Designing a minibinder against an Aureibaculum NigD-like protein

The starting design is a 66-residue minibinder modelled against a NigD-like protein from Aureibaculum. All structures and outcomes here are computed predictions, untested by experiment.

Target sequence: MNLYKYLFIFTLITVVGCTKKTIKIPVLNVAGIQDTIYDNSQIWIFAEEKDGDTIATLNRKNSIATTSWIYNIDKNLPMSLVVPYLQKLTEKREKPALHEKDEDDFNYFSYVDSDANLLSMVKFDVIYFDTNKSIDKNSFLKDTLNKHVVIDYNQKGLAINDSVISIDNLNNYFVKRSPEKKTTVHLTFDKDLKYEDYLLLKARLQNSNNIKLDTIEFVN

Starting design: MTRRLRFRPGLVAVLEEEDDGEYTLTFTDGDDQYALAELSFKKAPSDAEMLRQAQVFVPDAVVEDE

Structure prediction before any mutation:
Amino acid sequence: MNLYKYLFIFTLITVVGCTKKTIKIPVLNVAGIQDTIYDNSQIWIFAEEKDGDTIATLNRKNSIATTSWIYNIDKNLPMSLVVPYLQKLTEKREKPALHEKDEDDFNYFSYVDSDANLLSMVKFDVIYFDTNKSIDKNSFLKDTLNKHVVIDYNQKGLAINDSVISIDNLNNYFVKRSPEKKTTVHLTFDKDLKYEDYLLLKARLQNSNNIKLDTIEFVN
Amino acid sequence: MTRRLRFRPGLVAVLEEEDDGEYTLTFTDGDDQYALAELSFKKAPSDAEMLRQAQVFVPDAVVEDE
Repeated sequence: MNLYKYLFIFTLITVVGCTKKTIKIPVLNVAGIQDTIYDNSQIWIFAEEKDGDTIATLNRKNSIATTSWIYNIDKNLPMSLVVPYLQKLTEKREKPALHEKDEDDFNYFSYVDSDANLLSMVKFDVIYFDTNKSIDKNSFLKDTLNKHVVIDYNQKGLAINDSVISIDNLNNYFVKRSPEKKTTVHLTFDKDLKYEDYLLLKARLQNSNNIKLDTIEFVN
Repeated sequence: MTRRLRFRPGLVAVLEEEDDGEYTLTFTDGDDQYALAELSFKKAPSDAEMLRQAQVFVPDAVVEDE
């Protein structure tokens, strides 16, 4: 086979690798934030194929530390590919040169609300992902002085304090909360969970009353 | 069917009906031809709803006259 044919084959592979990329935005049946966020920066995490494998790529336009950040992340990415970029972006946002954010500047995950037929968002301040340790469920569940709940979401389903439930029943689980104390919710996820499923849980919890999400989320 | 809207400053939305009866709205970044986001809907969004989606990405987006 002559060198000219190899150059042609290599050129075709390169051209295919430059195909148009889009983010397939998550589609959820959950109400979310629809406010216009002025002075925002857009963050794009794409799914693309490279050598037969799915990879995640980050694109940041206008990563201005003093704005709110809107994260647009492909619904089909496993959390193992999303989390490293989220950790990197949190580190960049927390650097001293970037700590001049307004207290009204937040982070948002975008999704389509299928009932509203509109883009909606999950609002958050900060999430610290731990990919090295498993959550210590027993230490929280044995604390009778404070209210704790551990939610484990994996490929097999959702469990609250080791009891399997449907995610559609999540809000009913929290109806019994004491009005004097918020329940602290601890999250652990399978690293292979799709981002869309991760975001579904986050969106449902955003609409729950009298809970406090712990800022550490385990992904393993 | 296919419906196309252009917004200032330099955002384009293309709405297409899929074979399964759902709709795909694709945003591209002006003349650079970079696709940004693909949104899936069970009902076709109106022009007003497409503008609202554009404003999530570009808060001051307005529909460009032809």

The binder's fourth strand pairs with the target backbone, its L36 and E38 hydrogen-bonding to target I23, and E38 also to target I25. Further along, binder L39 and F41 rest against target V112. The binder's helix covers target L118 and L119, and the loop before it reaches target N117. Each variant below mutates the working design, meaning the best binder so far.

1. The first variant changes K to R at position 43 and P to V at position 45. In this loop, K43 hydrogen-bonds through its backbone to target N117, which P45 only grazes. Modeling suggests that the binder gains affinity, and this becomes the working design. R43 lies against target N117 and bonds to the backbone of target D115, while binder A44 takes over the bond to N117. V45 remains peripheral, so arginine is the likelier contributor, though neither mutation is tested alone.

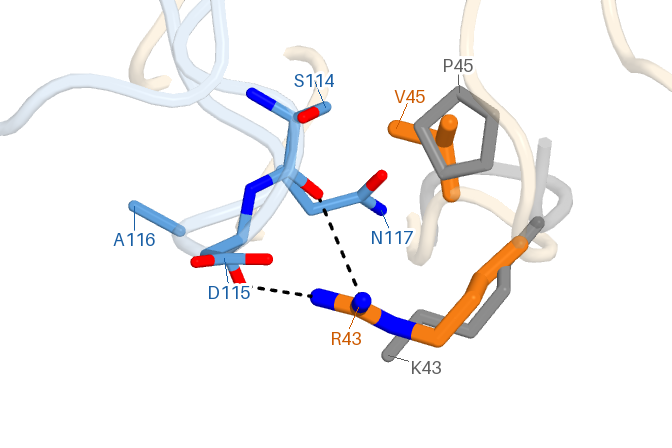
K to R at position 43 and P to V at position 45 near target D115 and N117, with old side chains gray, new ones orange and target residues blue. The close-ups each come from a single predicted structure, whose polar contacts are dashed; some don't hold up in repeat predictions, and the text doesn't count them.

2. Next come S to R at position 40, R to K at position 43 and V to R at position 56. S40 brushes target V27 and V112, R43 holds target D115, and helix residue V56 meets target Q42 and L119. Predicted affinity is far lower, with no reliable pose. A long, charged side chain may fit poorly beside target L119, but the mutations cannot be separated.

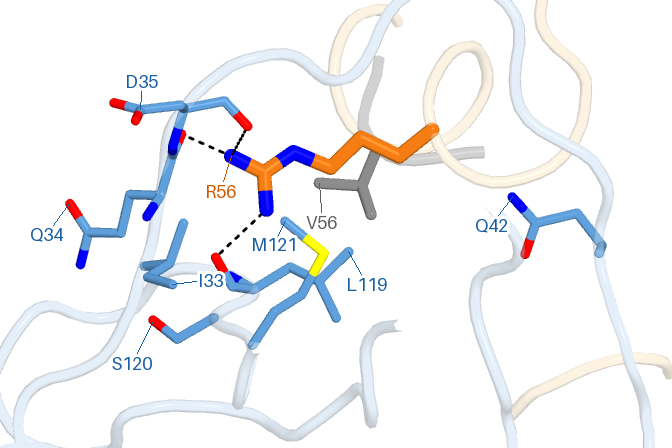
V to R at position 56, near target Q42 and L119.

3. This variant has F to Q at position 41 and V to H at position 56, replacing hydrophobic partners of target V112 and L119, respectively. When they are introduced, predicted binding declines sharply. The binder shifts, Q41 meeting target V27 and H56 bonding to the backbone of target Q34, and strand pairing with target I25 is lost. The original pair probably helps seat the binder.

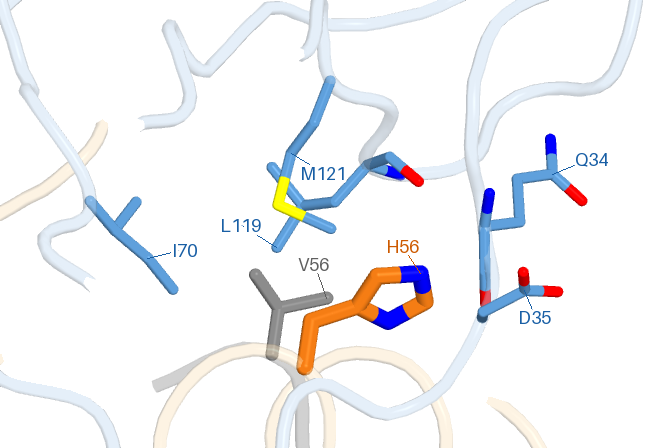
V to H at position 56, near target Q34 and L119.

4. In the fourth strand, L to V at position 36 accompanies L to P at position 39. L36 touches target W44, and L39 sits among target I25, V112 and L119. The pair produces a large predicted loss, and the model cannot place the binder with confidence. Proline, which lacks an amide hydrogen and distorts strands, is the likelier cause.

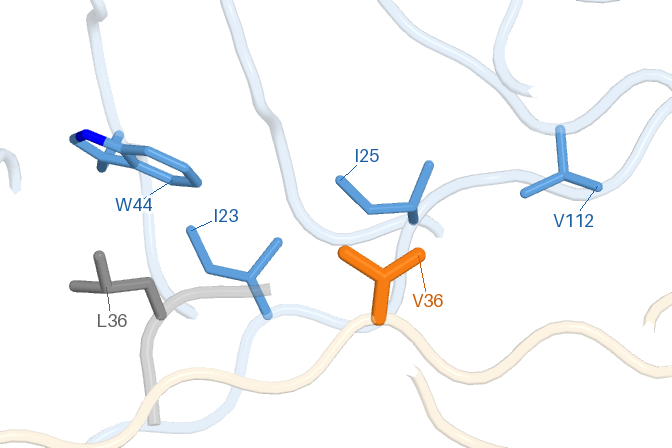
L to V at position 36, overlaid on the earlier pose near target I23 and W44.

5. Here E to G at position 38 joins R to K at position 43. E38 pairs with target I23 and I25 and leans on target K24, while R43 bonds to target D115. Modeling suggests that the binder loses much affinity. In a shifted pose, G38 keeps only its bond to target I23, and K43 bonds to target N117. Flexible glycine may loosen the strand.

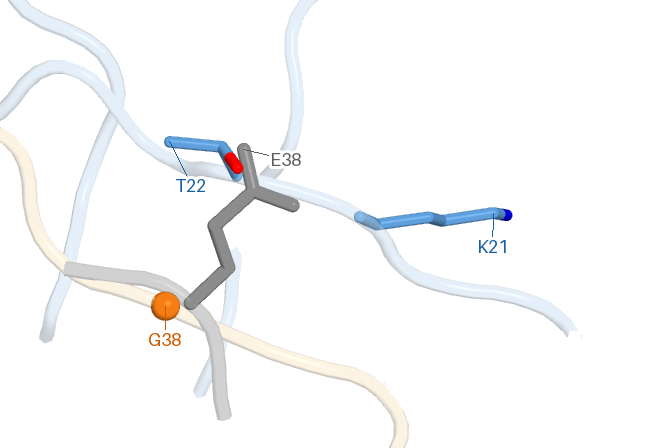
E to G at position 38 near target K21 and T22, with the old binder overlaid on the new pose.

6. Two loop mutations follow, R to S at position 43 and P to F at position 59. R43 contacts target D115 and N117, and P59 rests on target Y38. Expected affinity is far lower. No dependable pose emerges, so contacts cannot explain the result.

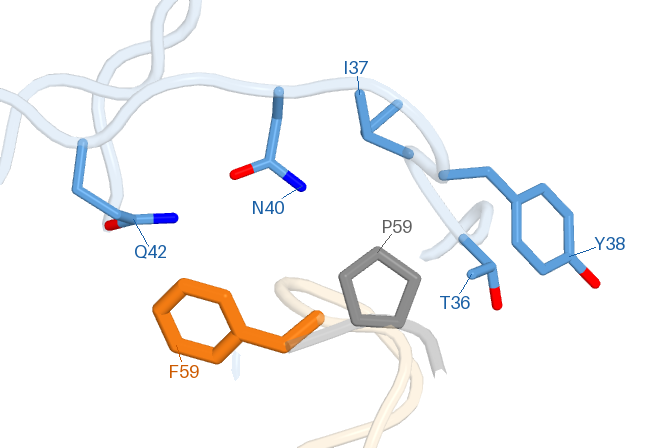
P to F at position 59, near target Y38.

7. F to Y at position 41 and R to V at position 43 alter two neighbours of target N117, of which F41 also touches target V112. With both introduced, computed binding declines steeply, and the binder's placement is uncertain. A hydroxyl may be unwelcome beside target V112, and valine cannot make arginine's side-chain hydrogen bond.

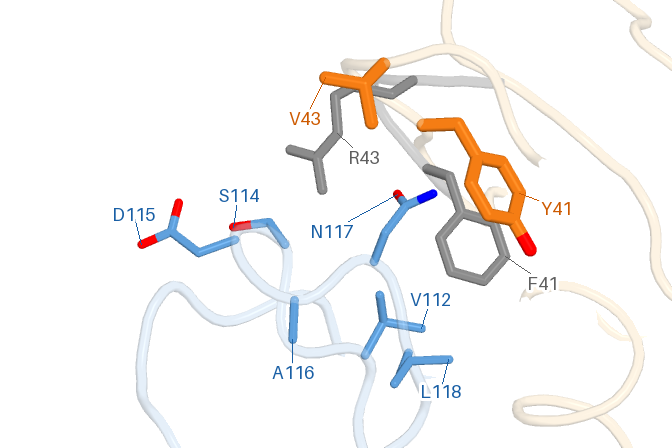
F to Y at position 41 and R to V at position 43, overlaid on the earlier pose near target V112, D115 and N117.

8. This variant combines S to K at position 40, A to P at position 44 and Q to M at position 53. S40 is peripheral, A44 bonds to target N117, and Q53 touches target L118 and bonds to the backbone of target L119. Together they produce a predicted gain, and all are carried forward. M53 lies against both leucines, P44 keeps the backbone bond, K40 stays peripheral, and binder E49 now bonds to target N117. Hydrophobic packing or a stiffer loop could be responsible.

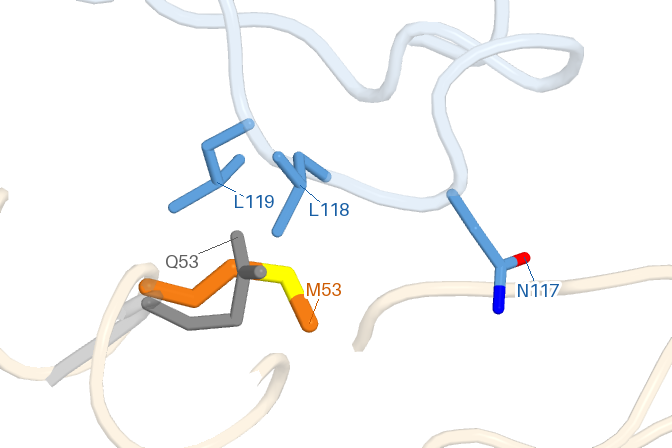
Q to M at position 53, near target L118 and L119.

9. The mutations are A to I at position 35 and E to N at position 49. Loop residue A35 touches target T22, and helix residue E49 meets target N117 and L118. Modeling suggests that the binder retains about the same affinity, and the working design stands. I35 moves to target W44, while N49 bonds to the backbone of target N117, apparently trading comparable contacts.

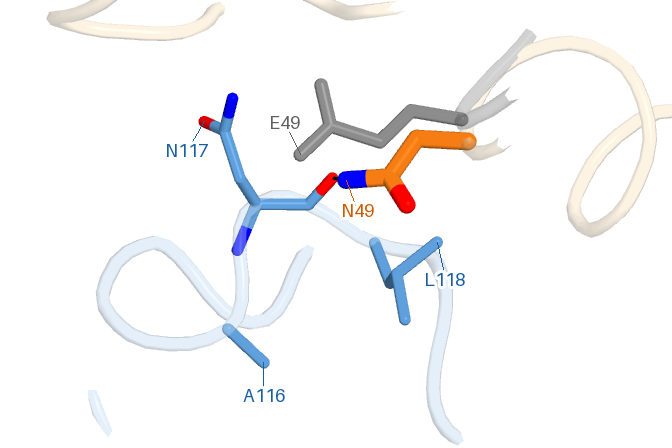
E to N at position 49, near target N117 and L118.

10. A to M at position 35 and M to F at position 53 enlarge the residues touching target T22 and the target L118–L119 pair, respectively. Predicted affinity is lower. M35 takes over target W44 from binder L36, and F53 also reaches target N117, but binder R43 loses its bond to target D115. The added bulk may disturb neighbouring contacts.

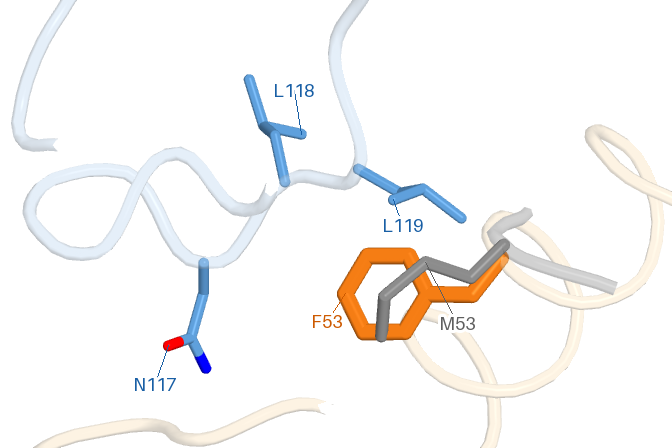
M to F at position 53, near target N117, L118 and L119.

11. L to M at position 11, which has no stable target contact, comes with M to S at position 53, over target L118 and L119. When these are introduced, predicted binding holds steady, and neither is kept. S53 still touches target L119 and bonds to its backbone, which may offset the lost packing.

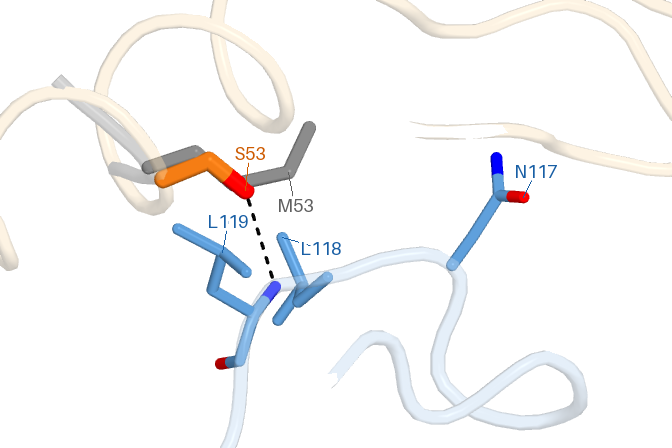
M to S at position 53, near target L118 and L119.

12. Now L to S at position 36 and K to V at position 40 accompany M to S at position 53. L36 contacts target I23 and W44, K40 skims target V27 and V112, and M53 covers the target leucines. They produce no net change in modelled binding and are not adopted. S36 leaves target W44 but adds hydrogen bonds to target K21 and T22, and binder Y34 also pairs with K21. Longer strand pairing plausibly compensates.

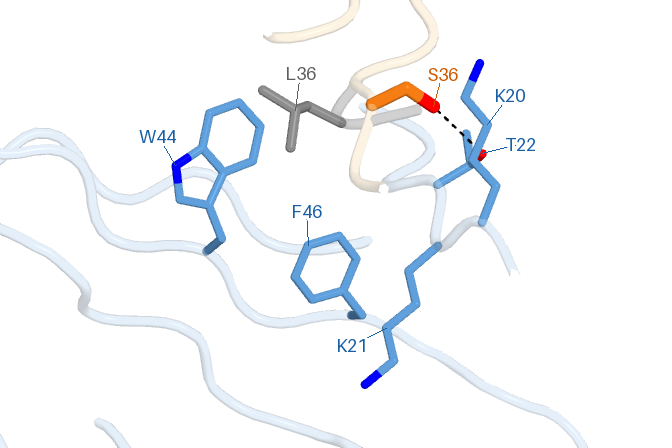
L to S at position 36, near target K21, T22 and W44.

13. This variant pairs D to M at position 29 with A to I at position 35. D29, initially salt-bridged to target K61, now has no stable partner, and A35 touches target T22. Modeling suggests that the binder loses affinity. M29 finds no lasting contact and I35 meets target W44, as in variant 9, so the contacts leave this loss unexplained.

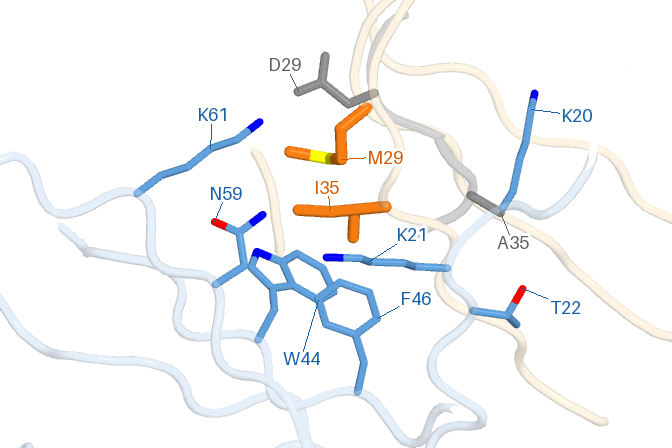
D to M at position 29 and A to I at position 35, with target T22, W44 and K61.

14. Y to G at position 34 joins A to I at position 35 and M to S at position 53. Y34 has no persistent contact, A35 touches target T22, and M53 covers the target leucines. Computed affinity is far lower. I35 meets target W44, F46 and N59, S53 touches target L119 without a hydrogen bond, and binder A37 leaves target I25. Since I35 and S53 each appear in neutral variants, a loop loosened by glycine is a reasonable suspect.

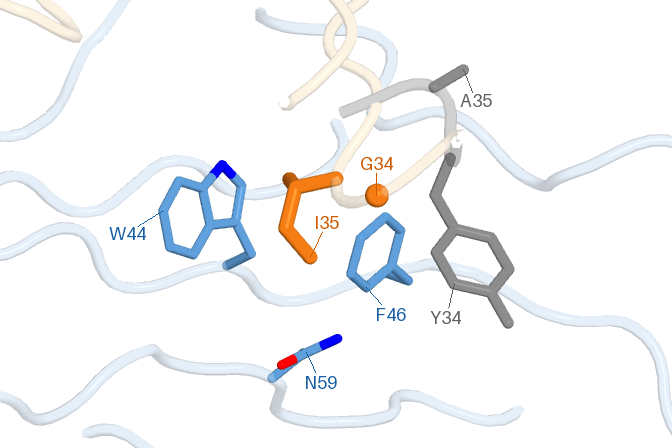
Y to G at position 34 and A to I at position 35 near target W44, F46 and N59, with the old binder overlaid on the new pose.

15. A to L at position 35, beside target T22, is combined with E to N at position 49, beside target N117 and L118. Predicted binding holds steady, leaving the working design unchanged. L35 makes no consistent contact, and N49 again bonds to the backbone of target N117, suggesting that position 49 needs no charge.

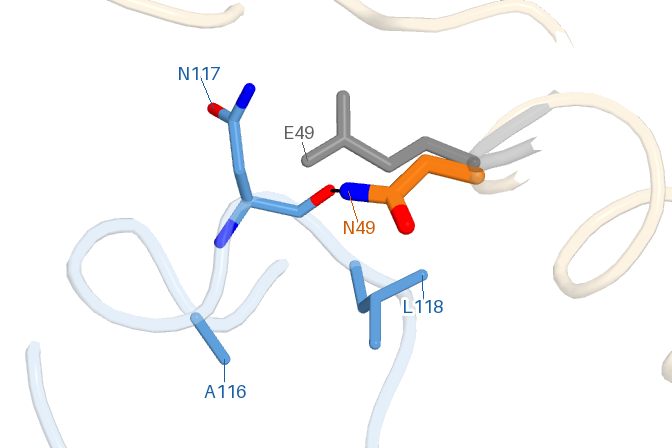
E to N at position 49, near target A116, N117 and L118.

16. E to Q at position 38 alters the strand residue against target K24, and M to E at position 53 alters the cover over the target leucines. They produce a large loss in predicted binding, with no trustworthy pose. Removing a negative charge near lysine and adding one against leucines could both be costly.

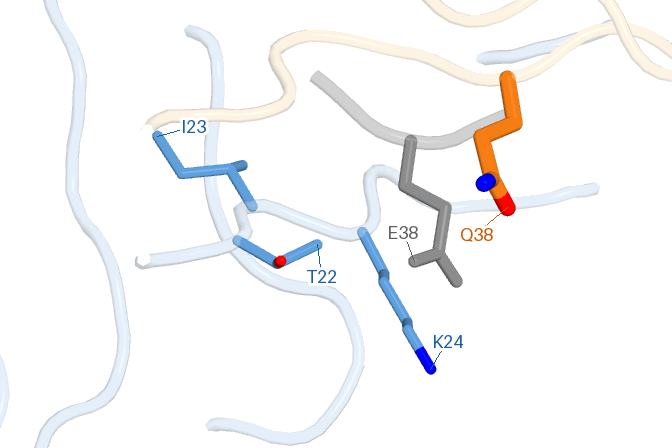
E to Q at position 38, near target T22, I23 and K24.

17. R to Q at position 43 and P to R at position 59 replace the partners of target D115 and Y38, respectively. Modeling suggests that the binder loses affinity. Q43 bonds through its backbone to target N117, and R59 forms a salt bridge with target D39. However, binder E38, L39 and E49 lose interactions with target K24, L119 and N117, which may outweigh the new bridge.

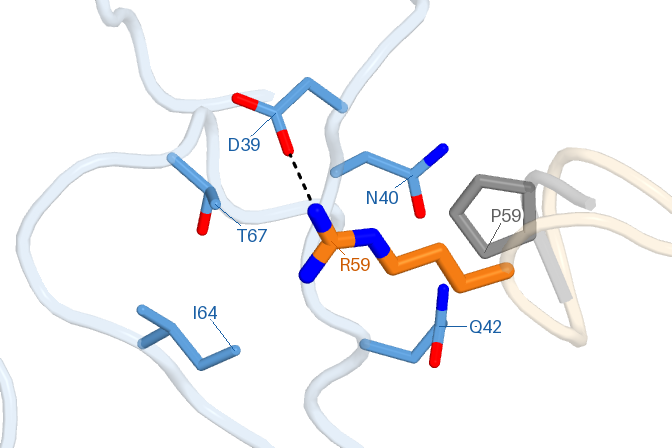
P to R at position 59 near target D39, with the old binder overlaid on the new pose.

The best design is variant 8, which is predicted to bind far better than the start. It carries binder R43 and V45 from variant 1, together with K40, P44 and M53.

Final design: MTRRLRFRPGLVAVLEEEDDGEYTLTFTDGDDQYALAELKFKRPVSDAEMLRMAQVFVPDAVVEDE

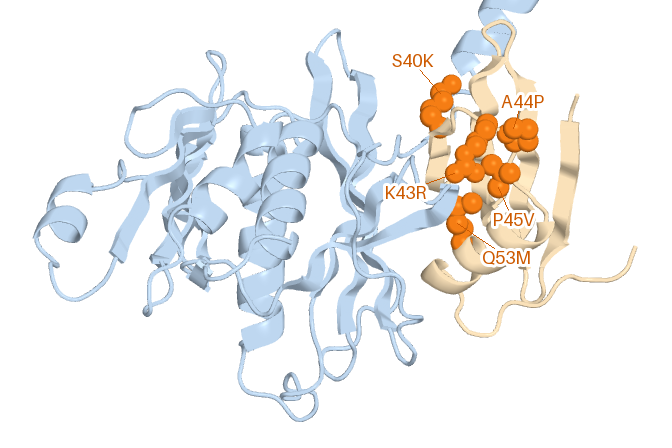
The final complex, with the target pale blue, the binder pale orange and side chains that differ from the start as orange spheres.

The predictions favor a binder strand paired with target I23 and I25, with glutamate at position 38 beside target K24. They favor hydrophobic side chains at binder positions 39, 41, 56 and 57 over target I25, W44, V112 and L119, arginine at 43 reaching the backbone of target D115, and proline at 59 against target Y38. Binder position 53 suits methionine or a hydrogen-bonding serine, 49 accepts glutamate or asparagine, and 36 can take serine when strand pairing extends.

They disfavor proline or glycine in the pairing strand, glycine at 34, polar replacements at 41 and 56, and glutamate or phenylalanine at 53. Because every variant combines mutations, each of these preferences remains an inference.